# Designing a minibinder against a bacterial putative pre-16S rRNA nuclease

Target sequence: MRVMALDVGERRIGVALSDPLGSFAQPHATVAVAGRRRDVERLAAIAREHQVEEVVVGLPLHLDGGEGEAARRARRLGGALAAALGCRVTYWDERLTTVQAERALLEGGVRRRRRKGVVDQVAAALILQAYLDSRAPEGLDDPEPRLP

Starting binder: NEELEELEEELQKKLHKAMNEVTEIAQKILKEAEKKFREAQKEFGEDEEEKRRFREWKKRFKVGVILIHKPLELGVADKKDELREEFAKKQ

Computed backbone of the complex, before any changes:
Amino acid sequence: MRVMALDVGERRIGVALSDPLGSFAQPHATVAVAGRRRDVERLAAIAREHQVEEVVVGLPLHLDGGEGEAARRARRLGGALAAALGCRVTYWDERLTTVQAERALLEGGVRRRRRKGVVDQVAAALILQAYLDSRAPEGLDDPEPRLP
Amino acid sequence: NEELEELEEELQKKLHKAMNEVTEIAQKILKEAEKKFREAQKEFGEDEEEKRRFREWKKRFKVGVILIHKPLELGVADKKDELREEFAKKQ
Repeated sequence: MRVMALDVGERRIGVALSDPLGSFAQPHATVAVAGRRRDVERLAAIAREHQVEEVVVGLPLHLDGGEGEAARRARRLGGALAAALGCRVTYWDERLTTVQAERALLEGGVRRRRRKGVVDQVAAALILQAYLDSRAPEGLDDPEPRLP
Repeated sequence: NEELEELEEELQKKLHKAMNEVTEIAQKILKEAEKKFREAQKEFGEDEEEKRRFREWKKRFKVGVILIHKPLELGVADKKDELREEFAKKQ
């Protein structure tokens, strides 16, 4: 079961993919924002090419848990993508990951604008890995899967 | 510029191959670690604190593997810039 994760920003969308078993996240691509319809087309193409069965969309919530325009933008993109692919879309609270701290470190040493997409891809992978870890039974230690 | 595009595509393929190899090695390491942890739990009994420490190690290991991708991507980006500069001189 391959999962795709998105780090949705104003200018760029970072994309990460899991392995087919849904265990490891890997940075994959960065998509320049060009409008919801075109963004959905490009992201859906990636999802279909890699036989993605679930999409995780990071939600950039305010510290108090409230949703601002960035979170609403992410939700609108996720909803449109769910309709286009017919697959499950899950929203992941970015506060539940080390993405914020890691993003600052990742941006360190990245001075050129053309390189900022690398940060977005890695951030998407960190989001995806946190999601995969939260879903997985604690592998070795879980006596049985909770539900399929 | 067809030649430039072809060279950049080759670099991108090499990047993806290297990233995949890193992930595959990491998966093997993790699988072996999980196997050995299971064997120890069977032989010496389950210990909840050891389970917790192993889970934390796995999470940190996976994050570390993801972070290896940044220098790989930046290195390829630098190589692409070098190619673009060489082709600009020929133009």

All structures and binding outcomes here are computer predictions, not measurements.

## Threonine in place of Arg55

Problem: What does threonine in place of Arg55, in the binder's second helix, do to predicted binding?

Solution: The predicted effect is neutral, so the starting design remains the baseline. Arginine forms a salt bridge with target Glu138, whereas the short threonine makes no lasting contact. That bridge appears dispensable.

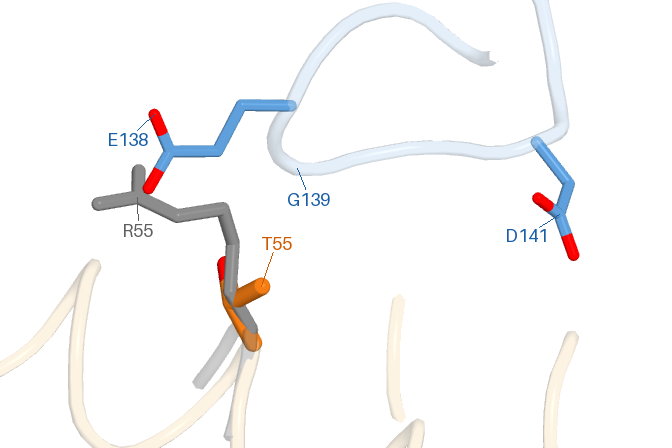
Threonine in place of Arg55 near target Glu138, Gly139 and Asp141, with the old side chain gray, the new one orange and target residues blue. The close-ups each come from a single predicted structure, whose polar contacts are dashed; only those that persist from model to model count as bonds in the text.

## Glutamate in place of Leu30

Problem: How does the binder fare with glutamate in place of Leu30, in its first helix?

Solution: A large loss is predicted, and the baseline stands. Leucine rests against target Phe24, while the variant cannot be placed reliably on the target. A charged carboxylate is probably a poor partner for that nonpolar ring.

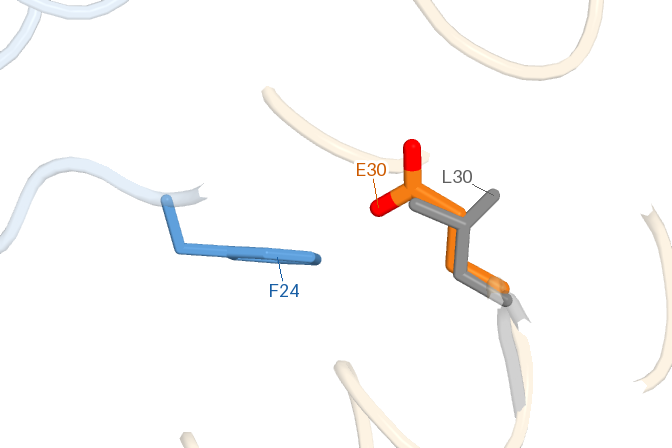
Glutamate in place of Leu30, overlaid on the baseline pose beside target Phe24.

## Phenylalanine in place of Lys70

Problem: What follows from phenylalanine in place of Lys70, in the second helix?

Solution: This is a predicted gain, and the variant becomes the baseline. Lysine hydrogen-bonds to the backbone of target Leu106 and Gly108 and lies against Leu106 and Val118. Phenylalanine gives up the hydrogen bonds but nestles among target Leu106, Val110, Val118, Val119 and Val122. This hydrophobic patch likely suits a ring better than a charged amine. Binder Leu74 also reaches target Val118, and binder Arg84 no longer sits near the like charge of target Arg114.

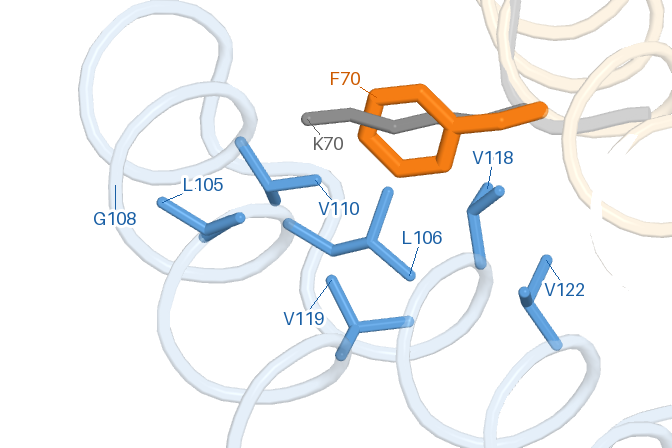
Phenylalanine in place of Lys70, with target Leu106, Val110, Val118, Val119 and Val122.

## Leucine in place of Phe37

Problem: Does leucine in place of Phe37, in the first helix, change the prediction?

Solution: The predicted effect is negative, so phenylalanine stays. Its ring touches target Leu140, which the smaller leucine seems unable to reach consistently. Elsewhere, a backbone hydrogen bond between binder Ala77 and target Arg115 disappears.

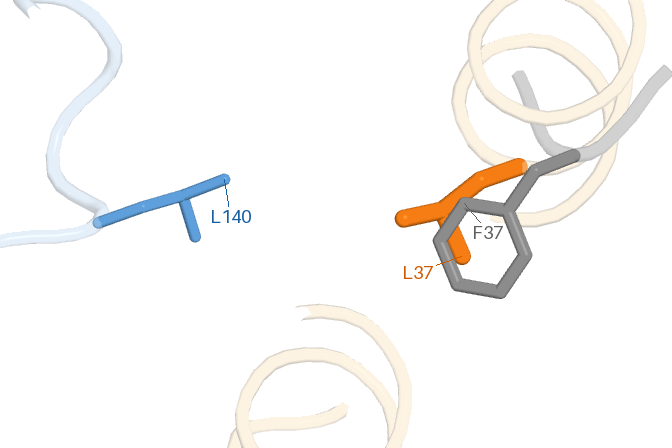
Leucine in place of Phe37, with target Leu140.

## Phenylalanine in place of Ala77

Problem: What happens with phenylalanine in place of Ala77, in the second helix?

Solution: The variant shows a predicted loss and is set aside. Alanine sits against target Arg115 and makes a backbone hydrogen bond to it. The ring touches both Arg114 and Arg115, but that bond goes, as does binder Asp81's salt bridge to Arg115. Extra bulk may disturb these polar pairings.

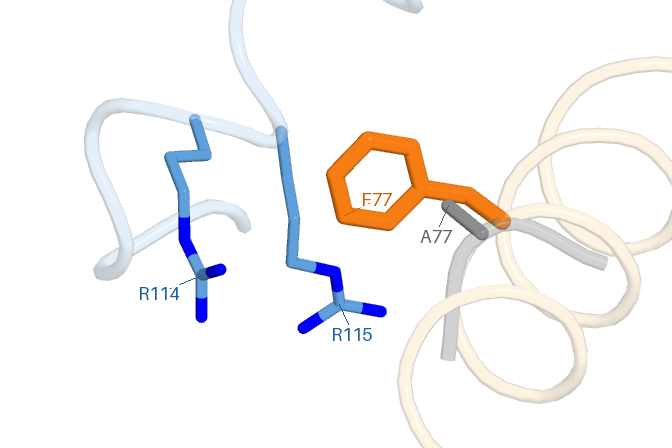
Phenylalanine in place of Ala77, with target Arg114 and Arg115.

## Serine in place of Lys62

Problem: What is the effect of serine in place of Lys62, in the second helix?

Solution: The predicted loss is large, and lysine is retained. It lies along target Phe24 and Gln129 and forms a salt bridge with Asp133. Serine keeps only Gln129. The binder shifts, its Ile66 leaving target Ala25 and its Arg55 meeting target Leu140. Both lysine's length and its charge probably matter.

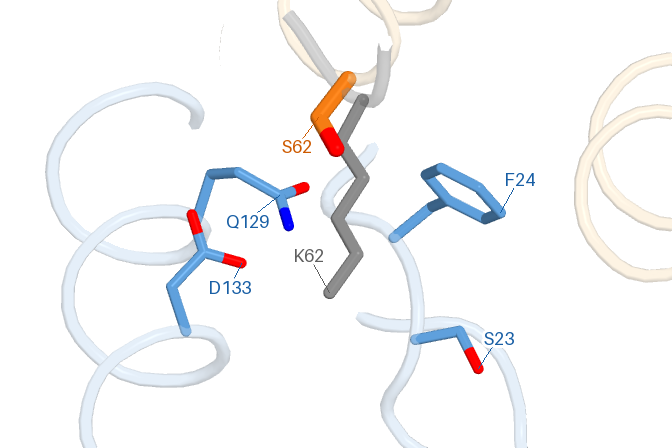
Serine in place of Lys62, with target Ser23, Phe24, Gln129 and Asp133.

## Asparagine in place of Asp81

Problem: How does asparagine in place of Asp81, late in the second helix, compare with the baseline?

Solution: It brings a predicted loss and is dropped. Aspartate forms a salt bridge with target Arg115. The neutral amide instead touches and hydrogen-bonds to target Arg114, and binder Ala77 loses its hold on Arg115. This arginine-rich stretch seems to prefer a negative charge.

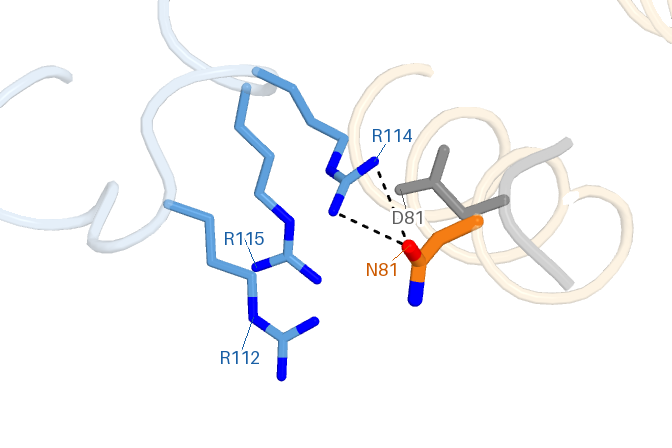
Asparagine in place of Asp81, with target Arg112, Arg114 and Arg115.

## Tyrosine in place of Ile66

Problem: What comes of tyrosine in place of Ile66, midway along the second helix?

Solution: The predicted effect is strongly negative, leaving the baseline unchanged. Isoleucine fits among target Ala25, Ala125, Leu126 and Gln129. With tyrosine, no dependable binding arrangement emerges, plausibly because the site cannot accommodate a large ring with a polar tip.

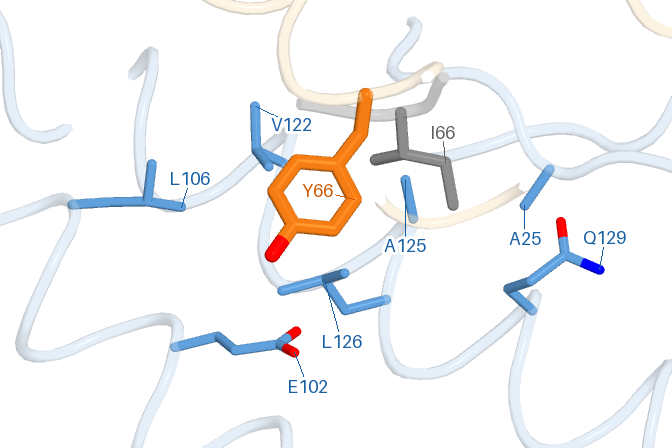
Tyrosine in place of Ile66, with target residues including Ala25, Ala125, Leu126 and Gln129.

## Tyrosine in place of Ala77

Problem: How does the second helix take to tyrosine in place of Ala77?

Solution: A loss is predicted, so alanine stays. Tyrosine still touches target Arg115 but lacks the backbone hydrogen bond. Both aromatic replacements lose that bond, suggesting that a small side chain lets the arginine approach the backbone.

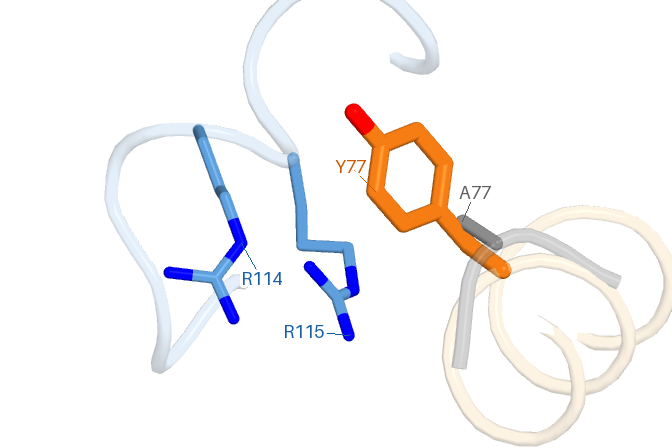
Tyrosine in place of Ala77, with target Arg114 and Arg115.

## Isoleucine in place of Arg55

Problem: Does isoleucine in place of Arg55, in the second helix, make a difference?

Solution: Predicted binding is essentially unchanged, and the mutation is not adopted. In this baseline arginine only grazes target Glu138, and isoleucine only grazes Leu140, so neither appears to contribute much. Binder Ile66 loses touch with target Ala25 at no evident cost.

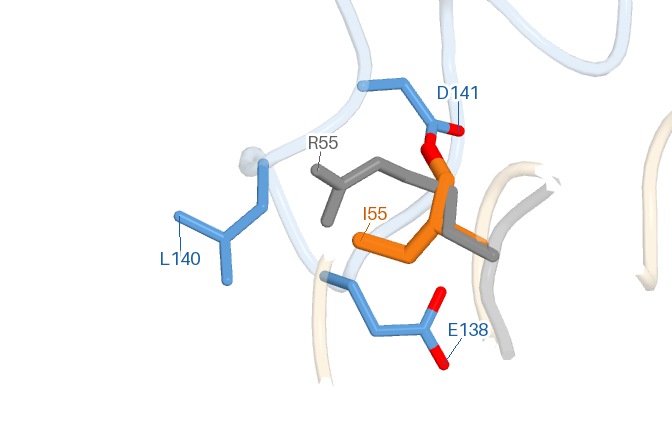
Isoleucine in place of Arg55, with target Glu138, Leu140 and Asp141.

## Leucine in place of Lys59

Problem: What should we expect from leucine in place of Lys59, in the second helix?

Solution: The result is a predicted loss, and lysine remains. Either side chain makes only marginal contact with target Asp133, so the contacts do not explain the difference. A loose attraction between opposite charges may be involved.

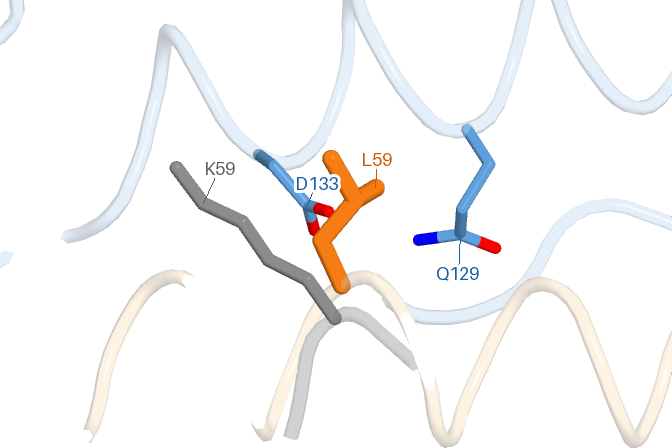
Leucine in place of Lys59, with target Gln129 and Asp133.

## Glycine, leucine and two tyrosines in place of Lys51, Phe54, Arg55 and Lys58

Problem: What if the second helix carries glycine in place of Lys51, leucine in place of Phe54, and tyrosine in place of both Arg55 and Lys58?

Solution: Together they give a large predicted loss, and none is kept. Position 51 stays off the target, and Leu54 lacks phenylalanine's contact with target Leu140. Tyr55 picks up Leu140 and hydrogen-bonds to the backbone of target Asp133, while position 58 trades a faint touch on Leu140 for one on target Phe24.

The binder shifts: its Leu74 meets target Arg114, but its Asn20 and Thr23 lose their hydrogen bonds to target Gln26, and Thr23 leaves Phe24. Loosening the first helix's grip may explain the result, though no single mutation can be blamed.

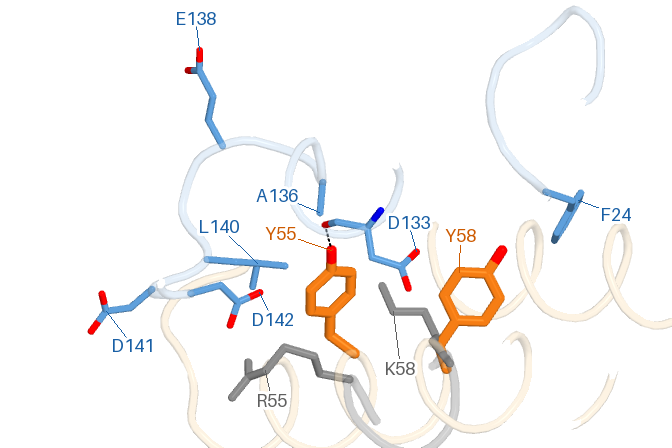
Tyrosines in place of Arg55 and Lys58, with target residues including Phe24, Asp133, Glu138 and Leu140.

## Glycine in place of Ala26

Problem: How does glycine in place of Ala26, in the binder's first helix, fare?

Solution: The predicted effect is positive, making this variant the baseline. Alanine rests on target Phe24, which glycine scarcely reaches, and binder Gln27 loses its hydrogen bond to target Asp19. These contacts do not account for the gain.

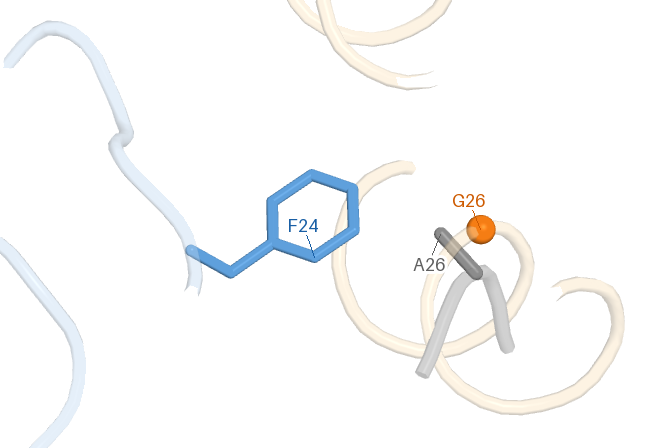
Glycine in place of Ala26, with target Phe24.

## Glutamine in place of Glu34

Problem: What does glutamine in place of Glu34, in the first helix, do?

Solution: It produces a large predicted loss, so glutamate stays. Neither residue contacts the target steadily. Elsewhere, binder His69 leaves target Gln26, binder Leu74 leaves target Val118, and binder Ala77 loses its backbone hydrogen bond to target Arg115. Why removing this charge has such distant effects is unclear.

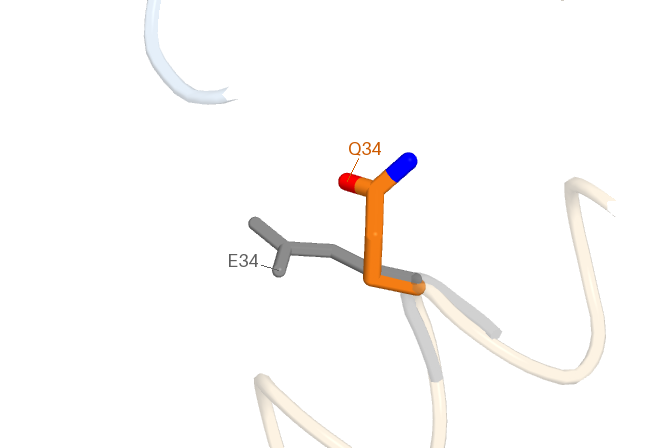
Glutamine in place of Glu34, with no target residue near enough to show.

## Glutamine in place of Lys58

Problem: Does glutamine in place of Lys58, in the second helix, alter predicted binding?

Solution: The prediction hardly moves, and the baseline stands. Lysine has no persistent partner here and glutamine merely brushes target Leu140, consistent with a peripheral position.

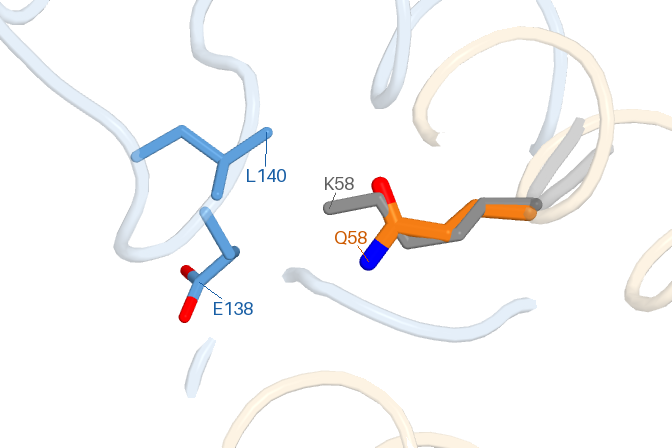
Glutamine in place of Lys58, with target Glu138 and Leu140.

## Arginine in place of Leu74

Problem: What results from arginine in place of Leu74, in the second helix?

Solution: The predicted effect is strongly negative, and leucine is retained. Leucine lies against target Arg115 and Val118. Arginine instead hydrogen-bonds to the backbone of target Gly109 and sits near target Arg111. Binder Phe70 loses target Val119, although binder Gln27 regains its bond to target Asp19. Charge repulsion and poorer hydrophobic packing probably outweigh the added bonds.

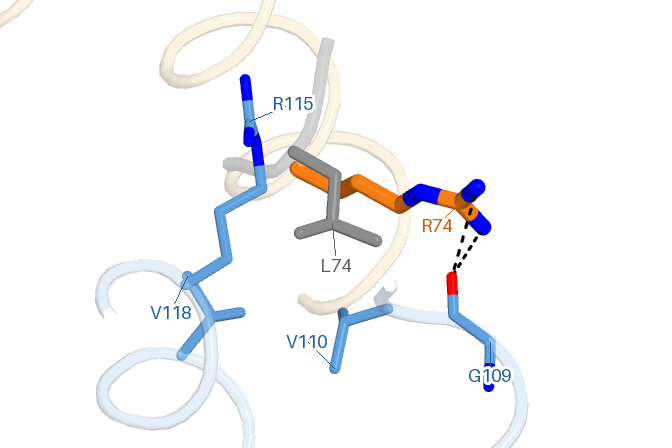
Arginine in place of Leu74, with target Gly109, Val110, Arg115 and Val118.

## Alanine, lysine, threonine and methionine in place of Lys17, Glu48, Arg55 and Glu73

Problem: What if alanine in place of Lys17, in the first helix, joins lysine in place of Glu48, threonine in place of Arg55 and methionine in place of Glu73, in the second?

Solution: The combination yields a predicted gain and becomes the baseline. Positions 17 and 48 have no stable target contact before or after. Thr55 meets target Gly139, where arginine had no steady partner. Glu73 touches only target Val118, whereas methionine also reaches Pro27 and Gln121. Binder Gln27 recovers its bond to target Asp19, and target Glu138 forms a salt bridge with binder Lys58 while nearing the like charge of binder Glu34.

Methionine's flexible, nonpolar chain is a plausible contributor, since threonine alone is neutral in the starting design, but no variant isolates it.

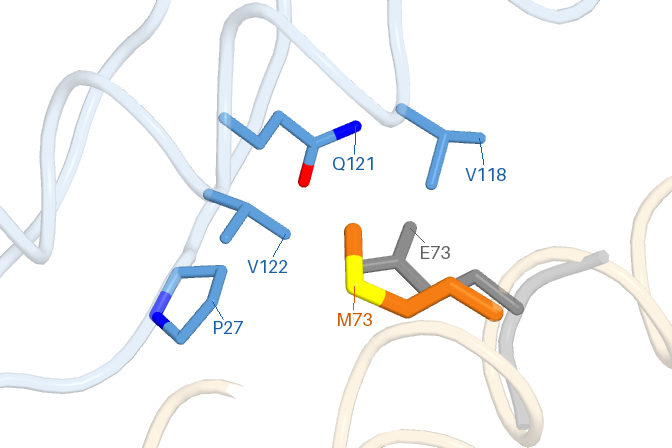
Methionine in place of Glu73, with target Pro27, Val118, Gln121 and Val122.

## What this target wants from a binder

The best design carries Ala17, Gly26, Lys48, Thr55, Phe70 and Met73, and shows a large predicted gain over the start, with a confidently modelled interface.

Final binder: NEELEELEEELQKKLHAAMNEVTEIGQKILKEAEKKFREAQKEFGEDKEEKRRFTEWKKRFKVGVILIHFPLMLGVADKKDELREEFAKKQ

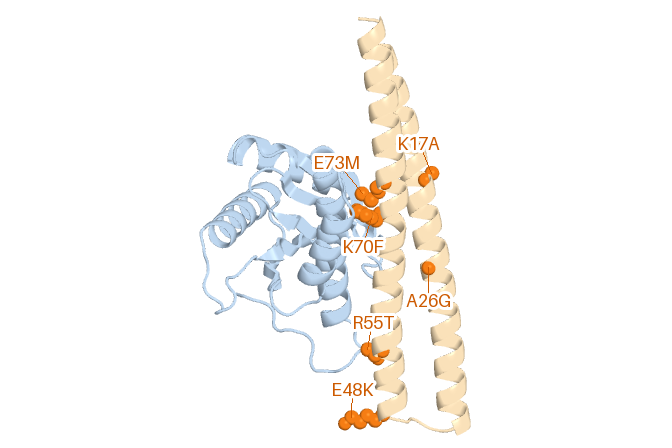
The final complex, with the target pale blue, the binder pale orange and side chains that differ from the start as orange spheres.

The predictions favor a hydrophobic face on the binder's second helix: isoleucine at 66 against target Ala125 and Leu126, phenylalanine at 70 in the patch around target Leu106 and Val122, and leucine at 74, perhaps with methionine at 73, over target Val118. Complementary charges flank this face, with binder Lys62 meeting target Asp133 and binder Asp81 meeting the arginines around target Arg115, where a small alanine at 77 also fits.

On the first helix, the favored design keeps hydrogen bonds from Asn20 and Thr23 to target Gln26. The predictions also prefer binder Gly26, Leu30, Glu34, Phe37 and, on the second helix, Lys59 to the replacements tried, though contacts explain this only in part. Positions 55 and 58 tolerate the single mutations tested.

The predictions argue against aromatic bulk at 66 or 77, a charged residue in place of Leu30 or Leu74, shortening Lys62, and neutralizing Glu34 or Asp81.